Nanobody replacements against a Snodgrassella DUF2158 domain-containing protein

Target, the DUF2158 domain-containing protein from Snodgrassella: MNYPNGDEIRAGDILGLEGGMTGLVLCSFDSKDYLPEFDYEFWIDTCKTGIMVDTDVAGLIHYSEPNSNFKLLKRKSKNSLNTSVF

Starting nanobody, numbered sequentially along the chain: QVQLQESGGGLVQPGGSLRLSCAASGRNFRYAAMSWFRQAPGKEREFVATAGGSGGRTFYADSVQGRFTVSRDNAKNTVYLQMNSLKPEDTAVYYCAISAISAQSGPIAYWGQGTQVTVSS

Modelled complex:
Amino acid sequence: MNYPNGDEIRAGDILGLEGGMTGLVLCSFDSKDYLPEFDYEFWIDTCKTGIMVDTDVAGLIHYSEPNSNFKLLKRKSKNSLNTSVF
Amino acid sequence: QVQLQESGGGLVQPGGSLRLSCAASGRNFRYAAMSWFRQAPGKEREFVATAGGSGGRTFYADSVQGRFTVSRDNAKNTVYLQMNSLKPEDTAVYYCAISAISAQSGPIAYWGQGTQVTVSS
């Protein structure tokens, strides 16, 4: 799943959503990319594809389809930091 | 699979209070929302309250706002529902759930076995 500009959404992204809501991307099911302590094996059978987002006001939201409101607010650079930071 | 065990139900007089507990076992639910639903005889199951994952944010149905309080203890993997100012219409089986929202399909939930709450004089 991608942002409107075509960039891939990754676990650990802080994402802007409609109405000023924000969220932490816990998992991309499409790429099997997920944060430590996210229970991928529990959620994959129900969710199948897309992303799981821990939102600031609505709890966990699963998006199976791209949303034109998705905006990358923050990402750690892979080129400048080792993965142990996350 | 996840096992959710509710406790704390019982018989209480109108205006009284009860505290329900729901322990999750077998998995770490640090990020998952834990929710309460209820079902009265002959009615559809309805949402009551949610304790959000990492932020601890809470949400309530209008019918319980101001009377019920949801909380969680992440060290014990347990969610609580404090029910105050209970009314006969709160009589139901109360279910704990691990829940999320599908933006495309609506609510997702994994259910506990339920605990009976009866509010009667």

All structures and binding outcomes here were predicted by computation, and none was measured.

1. R30P, Y31L and A33G altered CDR1, where Arg30 formed a salt bridge with the target's Glu37, Tyr31 rested against its Leu26, Glu37 and Phe38, and Ala33 had no steady partner. Computed binding was essentially level, so the starting design remained the incumbent. Pro30 lost the bridge, Gly33 grazed target Leu60, and Leu31 kept tyrosine's partners while adding Leu35. Gains and losses may have cancelled.

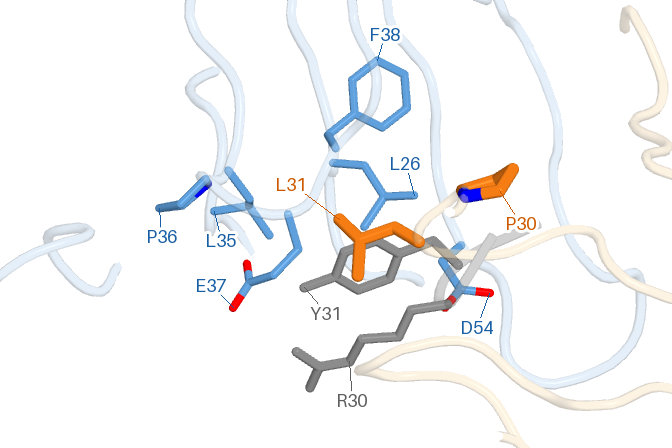
Y31L and R30P near target Leu26, Leu35, Glu37 and Phe38, with old side chains gray, new ones orange and target residues blue. In every panel, a dashed line is a polar contact in that particular model; the description keeps to bonds found in a majority of the models.

2. I98K, S102K and Q104R changed CDR3. Ile98 had touched the target's Trp43, Ser102 had brushed His62, and Gln104 had hydrogen-bonded to Ser64 and lain against Glu65. The variant came out far behind in the prediction, with no reliable pose. Putting charge beside a tryptophan at a nonpolar contact was one possible cost.

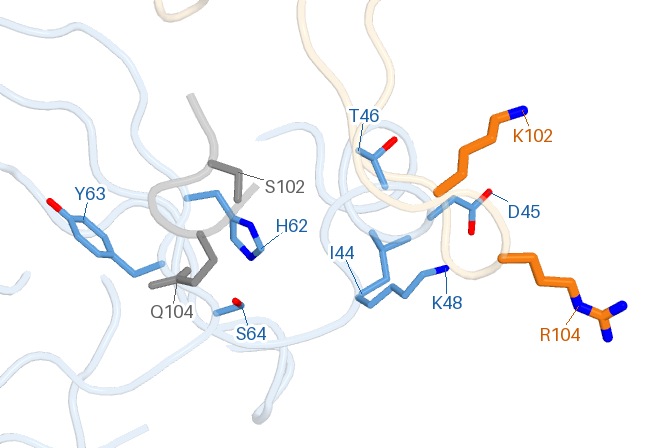
Q104R and S102K, laid onto the incumbent's pose, near target His62, Tyr63 and Ser64.

3. R30Q, S99N and A103N replaced the arginine paired with target Glu37, a serine skimming Trp43 and Leu60, and an alanine that bonded backbone to backbone with His62 and touched Tyr63. Computed binding went down sharply. The complex was too uncertain to assign blame.

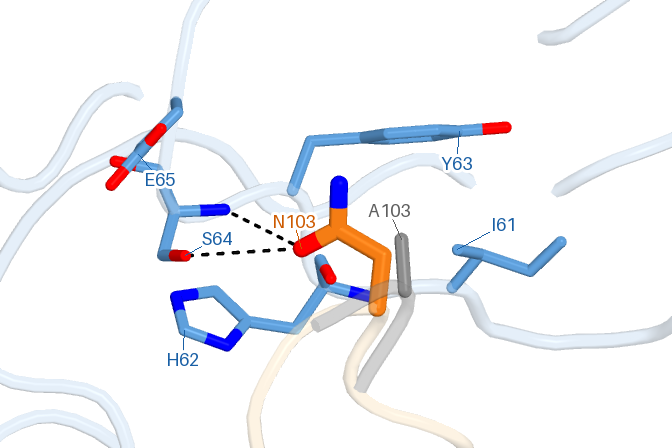
A103N beside target His62 and Tyr63.

4. Y31K exchanged the ring lying on target Leu26, Glu37 and Phe38 for lysine. It was far inferior by the score and gave no dependable pose. Despite the nearby glutamate, this patch probably preferred nonpolar bulk to a flexible, charged chain.

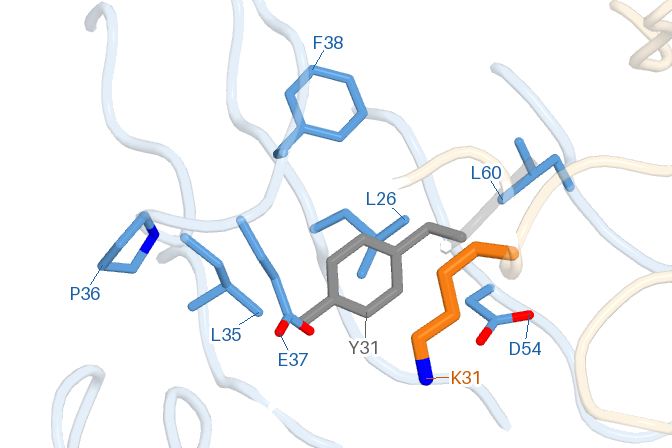
Y31K near target Leu26, Glu37 and Phe38.

5. R27F, Y31H and S54T came together. Arg27 had formed a salt bridge with target Asp39 and touched Phe42, Tyr31 had covered the Leu26 patch, and Ser54 had hydrogen-bonded to target Asp54. Predicted binding fell steeply. Without a credible pose, the three effects could not be separated.

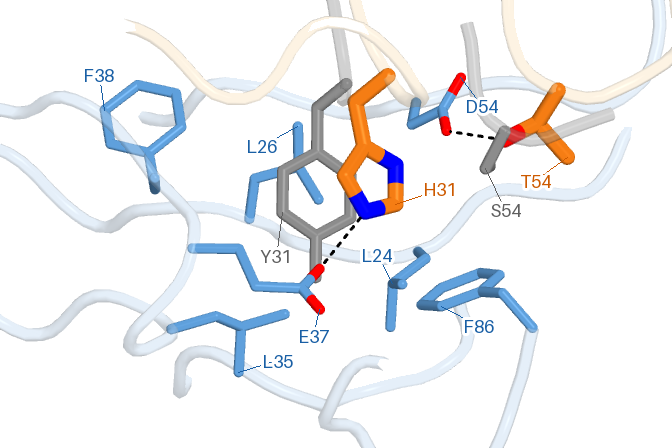
Y31H and S54T near target Leu26, Phe38 and Asp54.

6. R27Y put tyrosine in place of the arginine on target Asp39 and Phe42. Computed binding went up, making this the incumbent. Tyr27 kept both neighbors and hydrogen-bonded to target Trp43, while binder Asn28 gained hydrogen bonds with Glu37 and Asp39. A better-seated CDR1 apparently outweighed losing the salt bridge and some contacts of binder Phe29 and Tyr110.

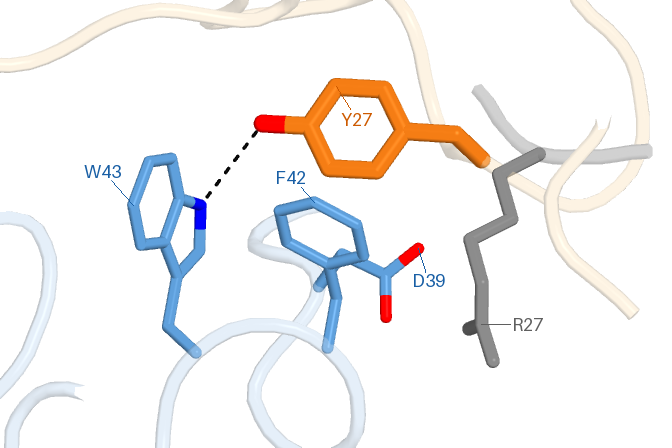
R27Y with target Asp39, Phe42 and Trp43.

7. In I98V, A100L and Q104Y, the outgoing isoleucine had touched target Phe42 and Trp43, the alanine Trp43, Met52 and Leu60, and the glutamine Ser64 and Glu65. The prediction put the variant far behind, with no trustworthy pose. Leucine may have crowded a snug site, though it was not tested alone.

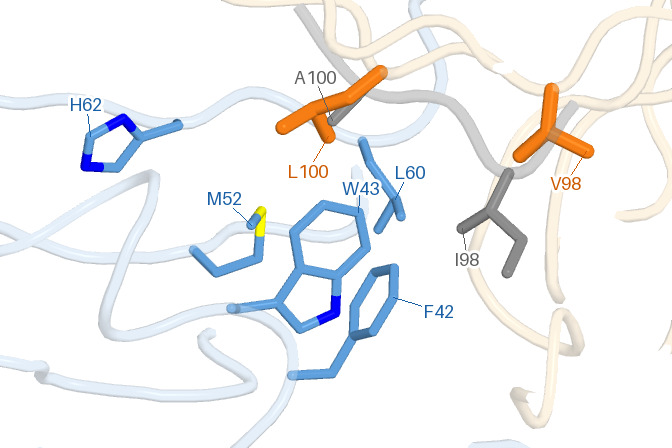
A100L and I98V near target Phe42, Trp43, Met52 and Leu60.

8. N28T, R30S and Q104D replaced residues that bonded to target Glu37 and Asp39, paired with Glu37, and contacted Ser64 and Glu65, respectively. Computed binding dropped heavily. Thr28 lost the bond to Glu37's backbone, Ser30 lost the salt bridge, and Asp104 held Ser64 but left Glu65. Making the binder more negative probably suited this acidic surface poorly.

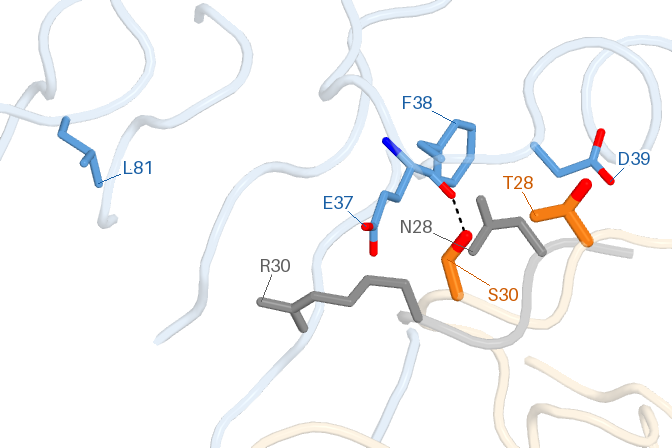
N28T and R30S beside target Glu37 and Asp39.

9. A103I enlarged the alanine next to target His62 and Tyr63. The result was inferior by the score. Ile103 kept the backbone bond and added target Ile61, and binder Ser102 gained a bond to His62, so the contacts did not explain the decline.

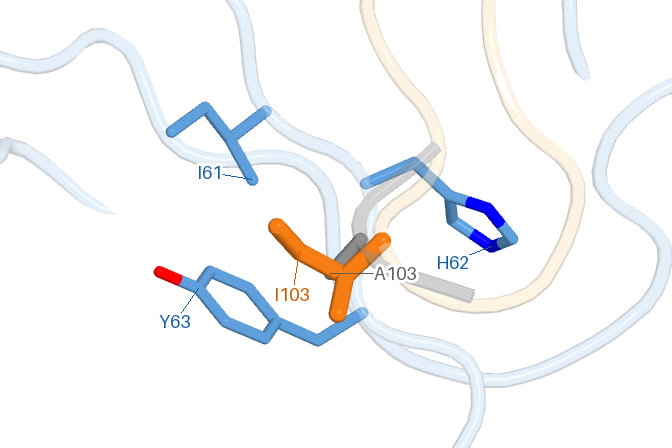
A103I with target Ile61, His62 and Tyr63.

10. R30N, G53F and F59Y changed the partner of target Glu37, a glycine grazing Asp54 and Leu60, and a ring resting on Val57. The variant finished well behind in the prediction. Phe53 reached target Leu26, but Asn30 had no steady contact, Tyr59 only brushed Asp56, and binder Ser54 lost its bonds to target Asp54. The added bulk may have displaced CDR2.

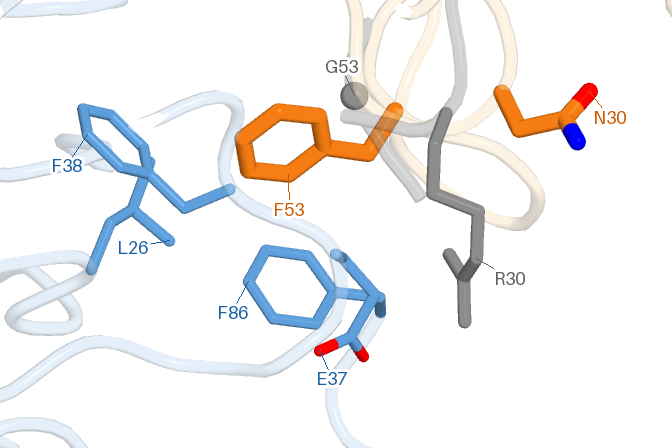
G53F and R30N near target Leu26, Glu37 and Phe38, with the incumbent laid onto the new pose.

11. Y27P substituted proline for the tyrosine engaging target Asp39, Phe42 and Trp43. Computed binding went far down, and no convincing pose emerged. Proline lacks tyrosine's reach and hydroxyl, and it may also have distorted the loop.

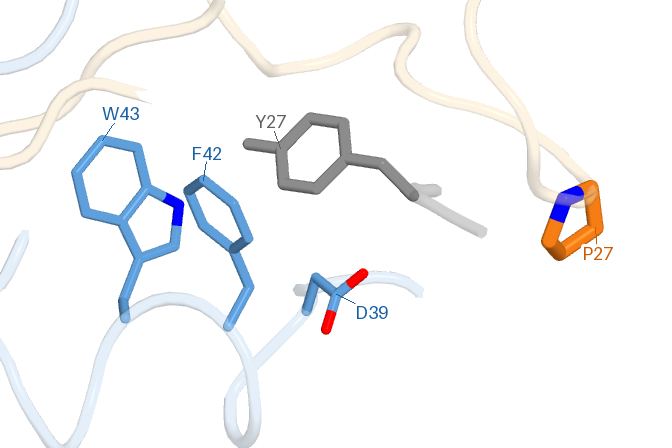
Y27P, laid onto the incumbent's pose, near target Asp39, Phe42 and Trp43.

12. Y27F, Y31F and I98Q removed the hydroxyls from Tyr27, bonded to target Trp43, and Tyr31, now on Leu26, Leu35, Glu37 and Phe38. They also made the residue against Phe42 and Trp43 polar. By the score this was greatly inferior, and its pose was unresolved. Either the missing hydroxyls or the glutamine could have been responsible.

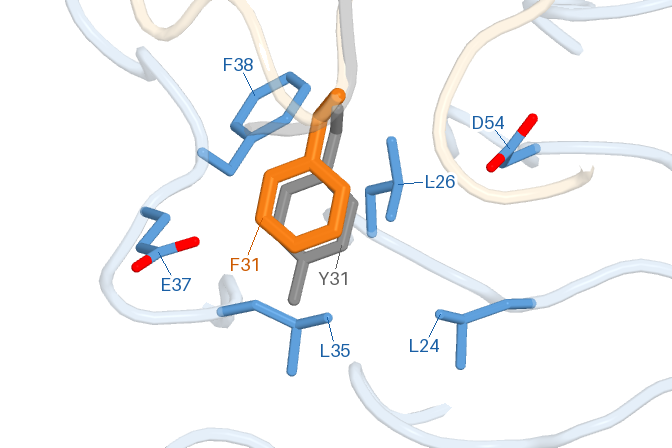
Y31F near target Leu26, Leu35, Glu37 and Phe38.

13. A33V enlarged an alanine that only just reached target Leu60. It came out ahead in the prediction and became the incumbent, retaining Tyr27. Val33 sat against target Gly59 and Leu60, suggesting that its extra methyl groups filled a small nonpolar gap.

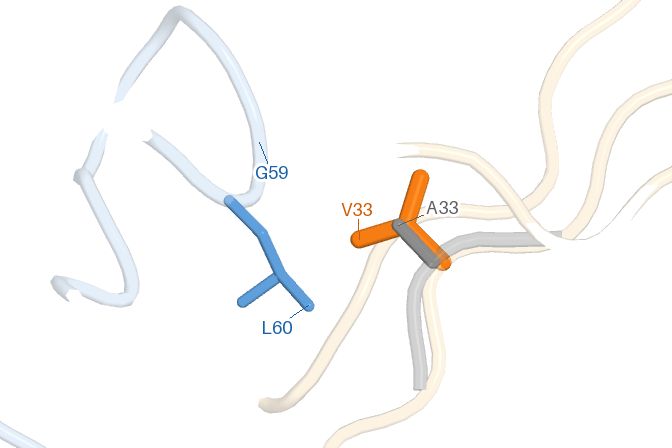
A33V with target Gly59 and Leu60.

14. S102Q lengthened the serine at the edge of target His62. Predicted binding declined sharply. The model found no reliable pose, leaving the cause unexplained.

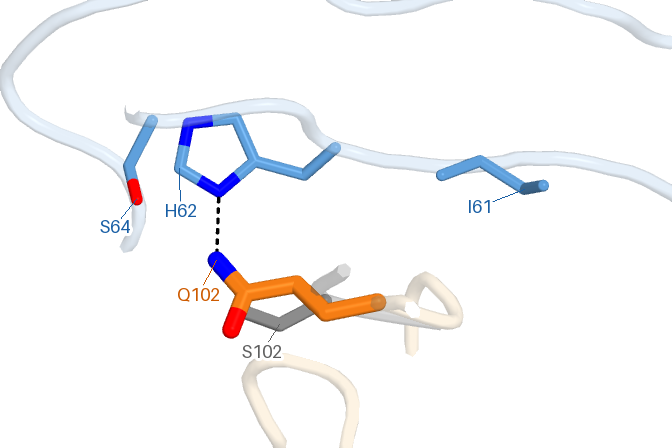
S102Q near target Ile61, His62 and Ser64.

15. Y27R restored the original arginine where tyrosine contacted target Asp39, Phe42 and Trp43. The variant fell far behind in the prediction. Arg27 merely grazed target Pro36 and Asp39, without its former salt bridge, and binder residues 28 and 31 lost contacts too. Tyr27 thus seemed to position its whole loop.

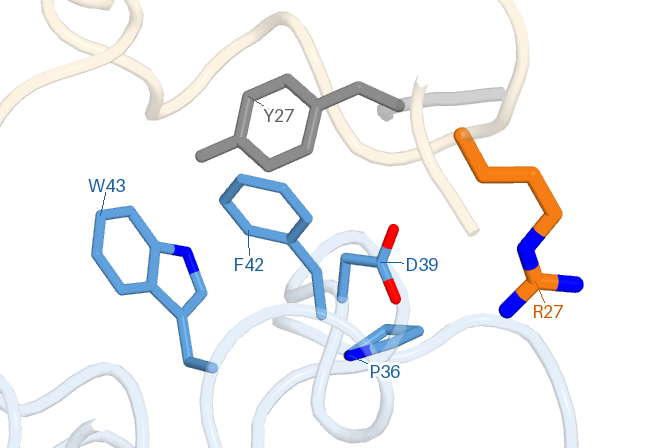
Y27R near target Pro36, Asp39, Phe42 and Trp43.

16. Y31P replaced the tyrosine spanning target Leu26, Leu35, Glu37 and Phe38. Computed binding went down by a large margin. Pro31 touched only Leu26 and Glu37, probably being too short to cover the nonpolar patch as tyrosine or leucine had.

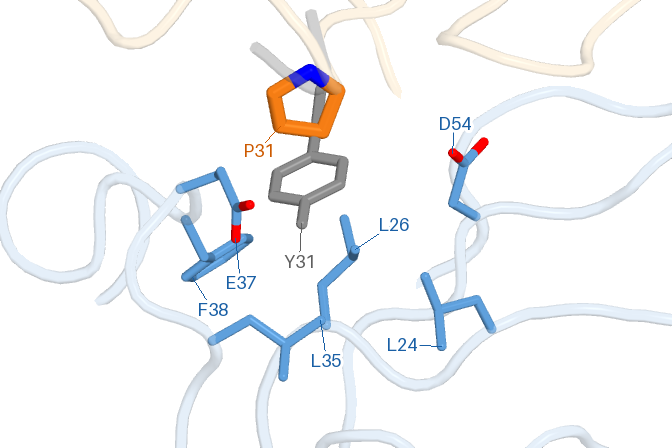
Y31P near target Leu26, Leu35, Glu37 and Phe38.

17. N28R, S99T and S102Q replaced the asparagine bonded to target Glu37 and Asp39, the serine skimming Trp43 and Leu60, and the serine brushing His62. Superior by the score, this variant became the incumbent. Arg28 bonded to the backbone of target Pro36 and lay along Glu37 and Asp39, where positive charge plausibly helped. Thr99 remained peripheral, while Gln102 hydrogen-bonded to His62. Because S102Q alone had fared badly, its effect seemed to depend on its companions, and no single replacement could be credited.

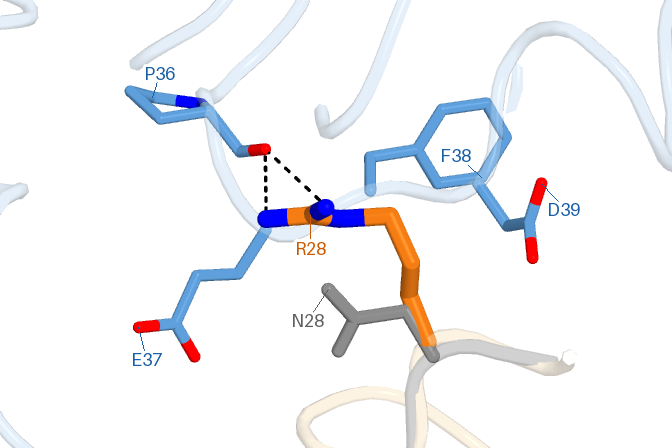
N28R beside target Pro36, Glu37 and Asp39.

18. Y110A removed the ring resting on target Phe42. The prediction placed it far behind, without a dependable pose. That aromatic contact, or the ring's support of CDR3, probably mattered.

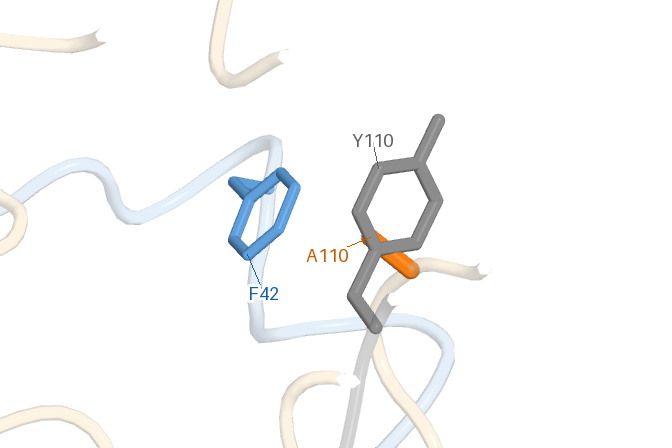
Y110A near target Phe42.

19. Y31I, R57I and A100W changed the tyrosine on the target's Leu26 patch, an arginine grazing its Asp56 and Val57, and the alanine on its Trp43 and Leu60. Computed binding fell substantially. Ile57 touched target Val57 and Trp100 added Thr46, but Ile31 missed Leu35, binder Arg28 lost its bond to Asp39, and binder Ile108 left Trp43. Tryptophan may have pushed its neighbors away, although no replacement was isolated.

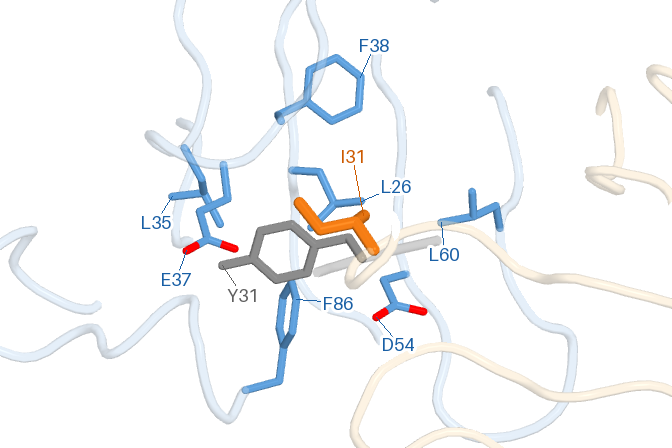
Y31I near target Leu26, Leu35, Glu37 and Phe38.

The best design was variant 17, carrying R27Y, N28R, A33V, S99T and S102Q. It came out far ahead of the start in the prediction, with a confidently modelled interface.

Final sequence: QVQLQESGGGLVQPGGSLRLSCAASGYRFRYAVMSWFRQAPGKEREFVATAGGSGGRTFYADSVQGRFTVSRDNAKNTVYLQMNSLKPEDTAVYYCAITAIQAQSGPIAYWGQGTQVTVSS

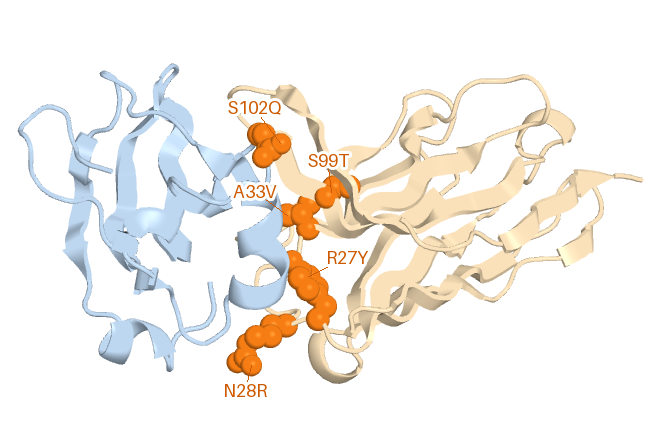
The final complex, with the target pale blue, the binder pale orange and side chains that differ from the start as orange spheres.

The predictions favor a binder that covers the target's helical Phe42 and Trp43 with aromatic and aliphatic side chains. Tyr27, which also hydrogen-bonded to Trp43, and Tyr110 had the clearest support, accompanied by Val2, Ile98, Ala100 and Ile108. Position 31 appeared to need a large, mostly nonpolar residue over target Leu26, Leu35 and Phe38, and position 33 preferred valine to alanine against Gly59 and Leu60.

Around these patches, the favored design placed Arg28 and Arg30 by the acidic Glu37–Asp39 loop and Ser54 by target Asp54. Binder residues 101 and 103 paired through their backbones with the target's Leu60–His62 strand, with alanine preferred to isoleucine at 103.

The predictions argue against proline at binder positions 27 or 31, arginine at 27, lysine at 31, alanine at 110, and glutamine at 102 without its accompanying replacements. More tentatively, since these changes came only in combinations, they discourage polar residues at 98 and bulk at 53 or 100.